A tyrosine on a loop of the target, a g-type lysozyme-like protein from Euacanthomorphacea, meets both contacting helices of an 81-residue minibinder. All structures and outcomes here are computed, not measured.

Target: MERYRETITRVGDKLGVHPALIAAIISRQSRAGKMLRTDGYGQYDPNCYGLMQVNKAYHAVKGDPFTEEHVDEGTTVLIQAIKTMCRMKPQWSKEQQLKGGLAAYIAGPERVTDLPYEELDRRTPFADFANDVVARAQWFARKEQN

Starting binder: ESAGERLRAKFLRDVLRGALELLPPSSPARRRLARELEAAETLEEVKRVFEEILAELKRAGVSDEQVHFVEYAGQRAATGP

Here is the predicted structure of the unmutated complex.
């Protein structure tokens, strides 16, 4: 993960997303690239591309799989998911909308917006994607300050 | 089965084809599971084969790390947008 620290920080600063959150997604999705083939697709998943495992069936594949352009694209997908949750759940707190956005990022907003907040992860991988990414982000944020 | 479910079934099948390569080519279980995978039509059916493949990977001694990431990739494929 240290290898991509500067790229993650630049994208996070540019797009207004905490770098620790981007790092958490990259850690969850590809183990910081360790689970990628040399062509950048997942070791076991030919449809997901790059550090953030962007699904090529739903999103344009941009840039090389380990670059700022790719990380920018994956983070933009997250921002759109968060914005959708902000719009659909204006009564939720900012933290709740963010967590909903993480679930919507991986499972699609249409499969999340009808769920109660307590069941946000019901349709995510291992039923824990949003919760786990938040925990990873907290770990990365503490590591950055110590 | 919705169009989204059909697409997710395709993605999961793609993952599982790759995962079967972790088993020896001579394995009777590998050949049986490959036939079951290609015969599965719905997302629910492919998910059933997914569980069987994970169990066989563990039984065959594939490392816990590889099995975990196959499971994650499959779960992601099955739950994706």
């Amino acid at each position: 993960m240290e290898r991509y620290r500067e790229t993650i920080t630049r994208v996070g600063d540019k797009l207004g997303v905490h770098p620790a959150l981007i790092a958490a997604i990259i850690s969850r999705q590809s183990r910081a690239g360790k689970m990628l083939r040399t062509d950048g697709y997942g070791q076991y998943d030919p449809n997901c591309y790059g550090l953030m495992q962007v699904n090529k069936a739903y999103h344009a594949v941009k840039g090389d799989p380990f670059t700022e352009e790719h990380v920018d694209e994956g983070t933009t997908v997250l921002i759109q998911a968060i914005k959708t949750m902000c719009r659909m759940k204006p009564q939720w707190s900012k933290e709740q909308q963010l967590k909903g956005g993480l679930a919507a990022y991986i499972a699609g907003p249409e499969r999340v917006t009808d769920l109660p907040y307590e069941e946000l992860d019901r349709r995510t991988p291992f039923a824990d994607f949003a919760n786990d990414v938040v925990a990873r982000a907290q770990w990365f944020a503490r590591k950055e300050q110590n | 089965e919705s169009a989204g479910e059909r697409l997710r079934a395709k993605f999961l099948r793609d993952v599982l084809r790759g995962a079967l390569e972790l088993l020896p080519p001579s394995s009777p279980a590998r050949r049986r599971l490959a036939r079951e995978l290609e015969a599965a039509e719905t997302l629910e059916e492919v998910k059933r084969v997914f569980e069987e493949i994970l169990a066989e990977l563990k039984r065959a001694g594939v490392s816990d790390e590889q099995v975990h990431f196959v499971e994650y990739a499959g779960q992601r494929a099955a739950t994706g947008p």

That tyrosine is the target's Y44. Binder helices 1 and 4 and the tail form the interface. Swaps always name binder residues, and each step is compared with the baseline, the best design so far.

## Step 1: Scattered positions

Should R8N+D14V+E71F+P81E bind worse than the baseline?

Result: Yes, far worse, by prediction. The variant cannot be placed reliably, so its contacts are unknown. Valine cannot make D14's hydrogen bond to target N47, and glutamate puts charge where P81 lay against target Y58. Either might matter, but neither is tested alone.

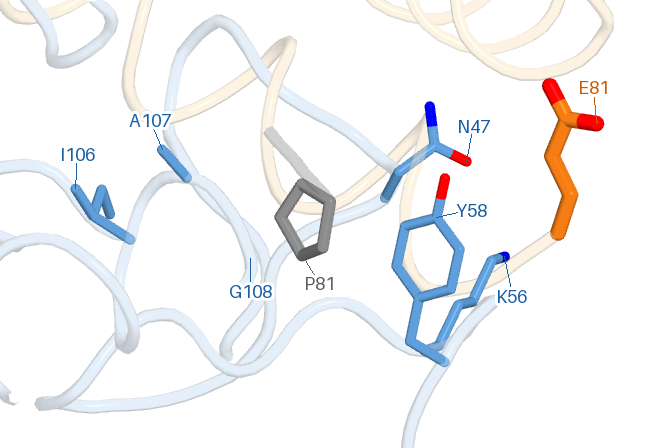
P81E overlaid on the earlier pose near target Y58 and A107, with the old side chain gray, the new one orange and target residues blue. These views use one predicted model apiece and draw its polar contacts as dashes; the text counts only contacts that most of the models share.

## Step 2: Charged and polar residues

Does R8Y+K10I+H68L+E71G strengthen, weaken or preserve binding?

Result: It weakens it greatly, by this estimate, and no dependable pose emerges. Binder R8 sat near the like-charged target R111, and K10 only grazed the target. H68 and E71 both leaned on target F126; glycine removes a side chain there and may destabilize the helix.

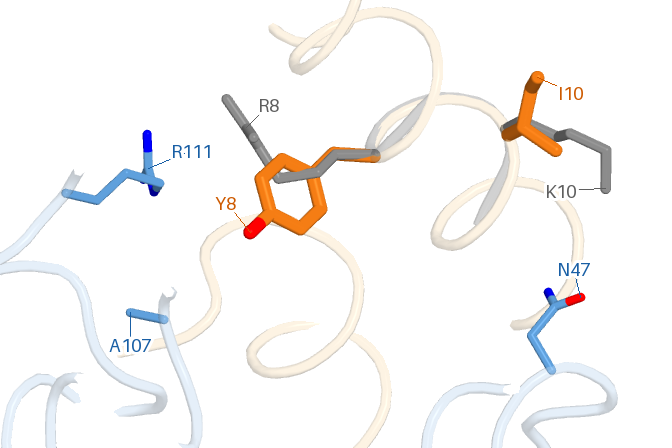
R8Y and K10I overlaid on the earlier pose near target N47 and R111.

## Step 3: Along helix 4

Would V70T+E71D+A73L+R76Q make binding stronger?

Result: No, it is predicted to weaken sharply, with the pose uncertain. Binder R76 formed a salt bridge with target D45 and hydrogen bonds to Q29 and Q53. Shorter, neutral glutamine cannot supply that salt bridge, though the other swaps may share responsibility.

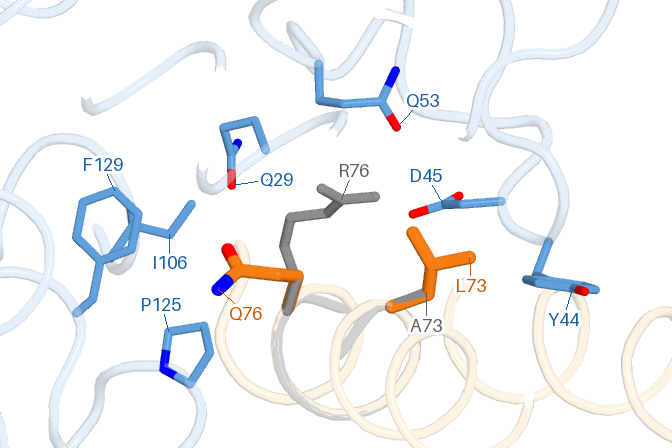
R76Q and A73L overlaid on the earlier pose near target Y44, D45 and Q53.

## Step 4: The tail's tip

How does P81A alter recognition of the target?

Result: Predicted recognition is essentially unchanged. Alanine gives up proline's contacts with target Y58, A107 and G108 but makes a backbone hydrogen bond to I106, apparently an even trade. The baseline stays.

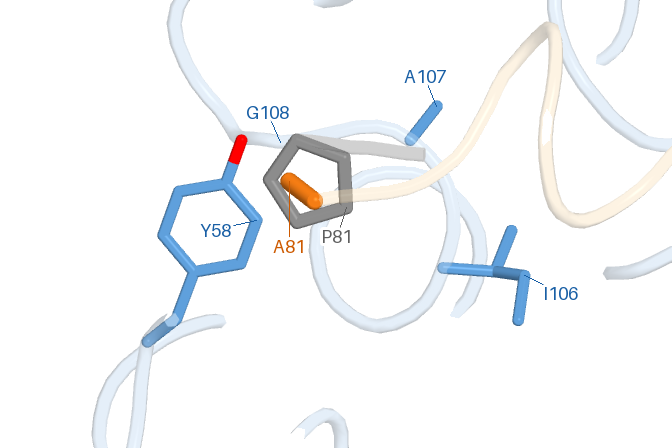
P81A near target Y58 and I106.

## Step 5: Position 11

Should F11L bind worse?

Result: No, it is expected to bind better, and becomes the baseline. On helix 1, leucine keeps phenylalanine's contacts with target N47, A57 and Y58 but loses N55. Nearby, binder L7 gains target A57. A smaller side chain may fit this partly polar patch more comfortably.

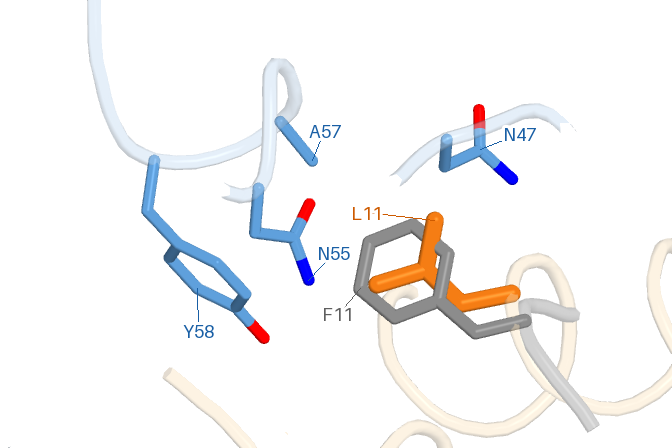
F11L near target N47, A57 and Y58.

## Step 6: Similar shapes

Does L7I+L22V+Q75E strengthen, weaken or preserve binding?

Result: It preserves it, by this estimate. Binder I7 loses target A57 but keeps Y58, and V22 still meets Y44. E75 retains glutamine's contacts with target P125 and F126, including the backbone hydrogen bond. The baseline stays.

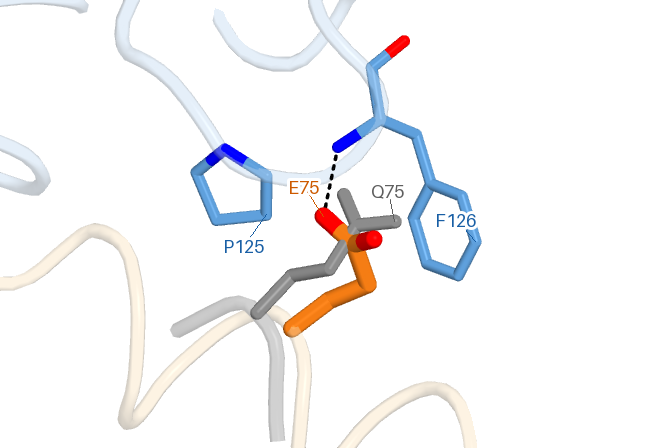
Q75E near target P125 and F126.

## Step 7: Helix 3

Would K58R make binding stronger?

Result: No, predicted binding stays about the same. Neither side chain holds a lasting contact with the target, and the charge is conserved. The swap is not kept.

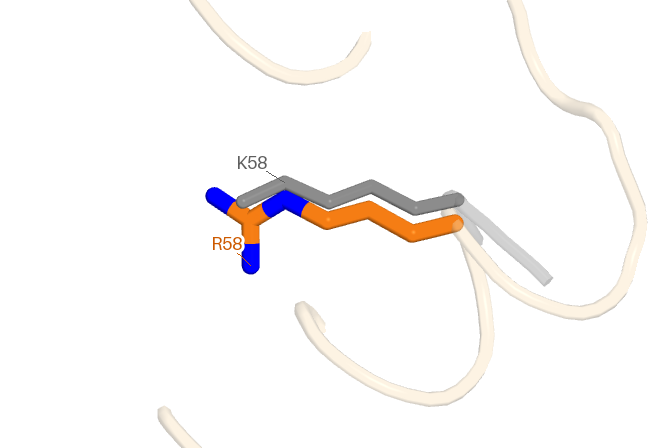
K58R, with no target residue close enough to draw.

## Step 8: Both helices and the tail

How does G18N+F69D+P81W alter recognition?

Result: Predicted recognition improves, and all three swaps enter the baseline. Binder N18 lies against target Y44 and hydrogen-bonds to its backbone, where glycine had no steady contact. D69 turns phenylalanine's contact with target R31 into a salt bridge while keeping M35 and Y44. W81 extends beyond target Y58 to H59, V77, Y105 and A107 through P109.

Charge pairing and a broad ring both plausibly help, although binder R76 loses its salt bridge. No single swap can be credited.

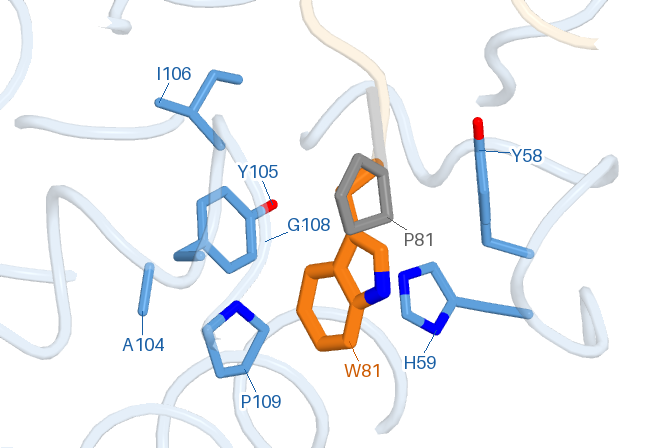
P81W near target Y58, H59, Y105 and P109.

## Step 9: Position 22

Should L22M bind worse?

Result: No, about the same, by prediction. Methionine loses leucine's contact with target Y44, while binder A73 gains one there. The contact from position 22 seems dispensable. The baseline stays.

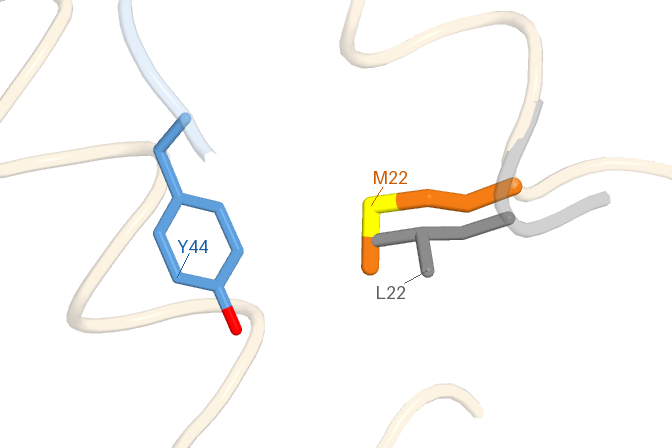
L22M near target Y44.

## Step 10: Moving aromatic rings

Does L11W+N18Y+Y72D+W81S strengthen, weaken or preserve binding?

Result: It weakens it greatly, by this estimate, leaving no trustworthy pose. The binder loses the rings that met target P125 and F126 (position 72) and Y58 and P109 (position 81). Bulky rings also arrive at 11 and 18. Lost contact and crowding are both plausible causes.

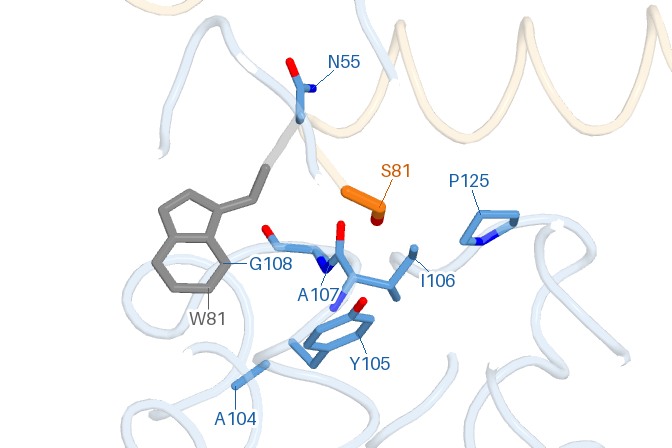
W81S overlaid on the earlier pose near target Y105, A107 and G108.

## Step 11: The ring at 81

Would W81Y make binding stronger?

Result: No, modelled binding stays about the same. Tyrosine loses target V77 and Y105 but still covers Y58, H59 and A107 through P109, suggesting that either ring suffices. Tryptophan stays.

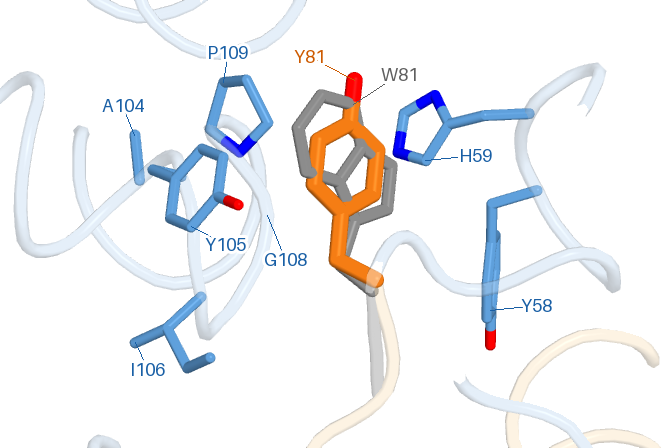
W81Y near target Y58, H59 and P109.

## Step 12: Size and polarity

How does L7T+V15L+Q66H+Q75S alter recognition?

Result: Predicted recognition worsens. Binder T7 loses target A57, and L11 loses Y58. L15 and S75 keep their predecessors' partners, while H66 gains a hydrogen bond to target Y44. Helix 1 may sit less snugly, but I7 also lost A57 in step 6 without a net cost, so the contacts leave the cause open.

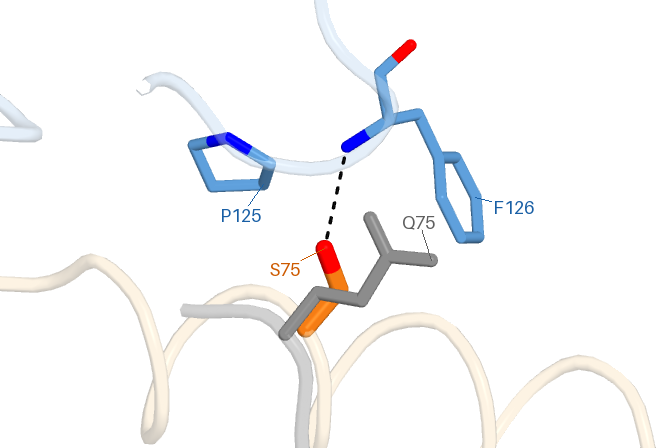
Q75S near target P125 and F126.

## Step 13: Position 76

Should R76N bind worse?

Result: Yes, it is predicted to bind worse. Arginine reached target C48, I106 and P125 and hydrogen-bonded to the Q53 backbone. Asparagine keeps only P125. This lone swap suggests that reach matters, since the baseline arginine had no salt bridge to lose.

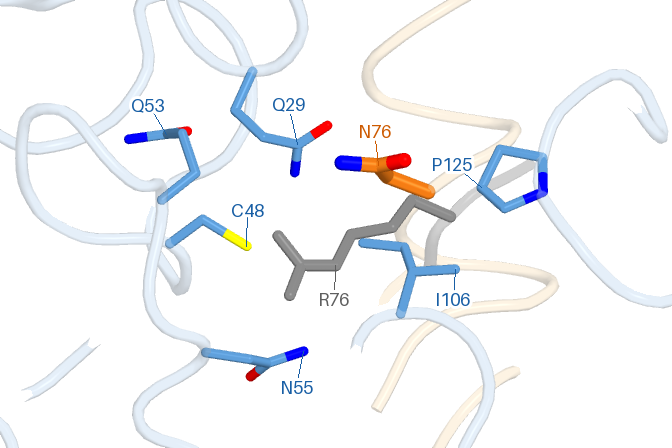
R76N near target C48, Q53, I106 and P125.

## Step 14: Longer side chains

Does D69E+V70L+A73M+G80R strengthen, weaken or preserve binding?

Result: It weakens it, by this estimate. Binder E69 keeps the salt bridge to target R31 but loses Y44, which L70 still touches. M73 adds contacts around target Y44, and R80 gains a salt bridge to target E110 plus backbone hydrogen bonds. Binder L11 loses target Y58. With so much gained, the contacts do not explain the decline.

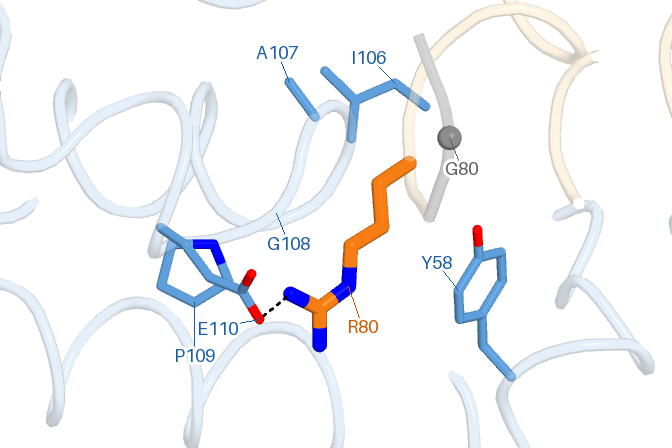
G80R near target A107, G108 and E110.

## Step 15: Helix 4 and the tail

Would H68L+D69W+R76S+W81T make binding stronger?

Result: No, it is predicted to weaken greatly. Binder W69 cannot form the salt bridge to target R31, L68 only brushes F126, and S76 scarcely reaches P125. T81 touches just target I106 and A107. Several anchors fade together, which probably explains the size of the drop.

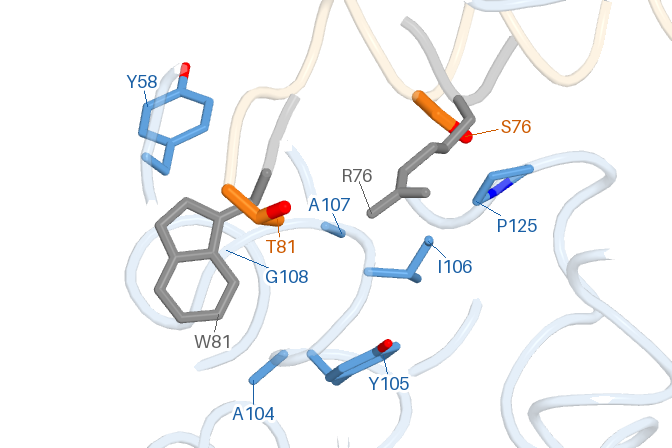
W81T and R76S near target Y58, I106 and P125.

## Step 16: Redistributing polarity

How does L11Q+E71Q+Y72F+T79I alter recognition?

Result: Predicted recognition improves, and all four swaps are kept. Binder Q11 trades contacts with target A57 and Y58 for a hydrogen bond to N55, while Q71 still meets F126. F72 gives up tyrosine's hydrogen bond to target Q29 but nestles among R28, Q29, P125, F126 and F129. I79 keeps its backbone bond to target R111 and adds contacts including A107 and P125. Binder R76 regains its salt bridge to target D45.

Polar and nonpolar groups seem better matched to their surroundings, though their separate contributions are unknown.

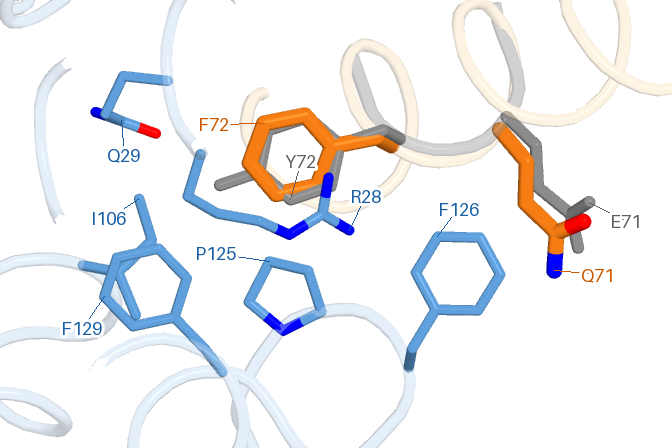
Y72F and E71Q near target R28, Q29, F126 and F129.

## What the target wants

The best design comes from step 16 and is predicted to bind far better than the start.

Final binder: ESAGERLRAKQLRDVLRNALELLPPSSPARRRLARELEAAETLEEVKRVFEEILAELKRAGVSDEQVHDVQFAGQRAAIGW

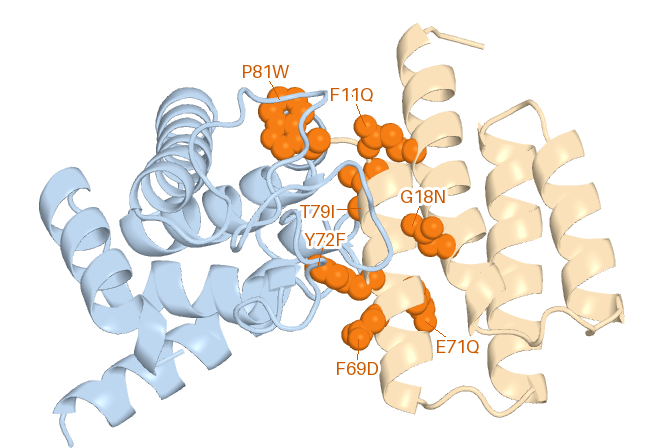
The final complex, with the target pale blue, the binder pale orange and side chains that differ from the start as orange spheres.

Single swaps give the clearest guidance. The predictions favor a long arginine at binder position 76, reaching toward target Q53 and I106, and leucine over phenylalanine at 11. At 81, tryptophan and tyrosine serve about equally near target H59 and P109.

From grouped swaps, the predictions more tentatively favor glutamine at 11 facing target N55, asparagine at 18 against Y44, and aspartate at 69 opposite R31. They also favor phenylalanine at 72 and isoleucine at 79 around target P125, with glutamine at 71 beside F126. Binder positions 22 and 58 tolerate the conservative changes tried.

The predictions argue against shortening R76, putting large rings at 11, or stripping the rings from 72 and 81 together. Extra contacts alone do not guarantee better predicted binding.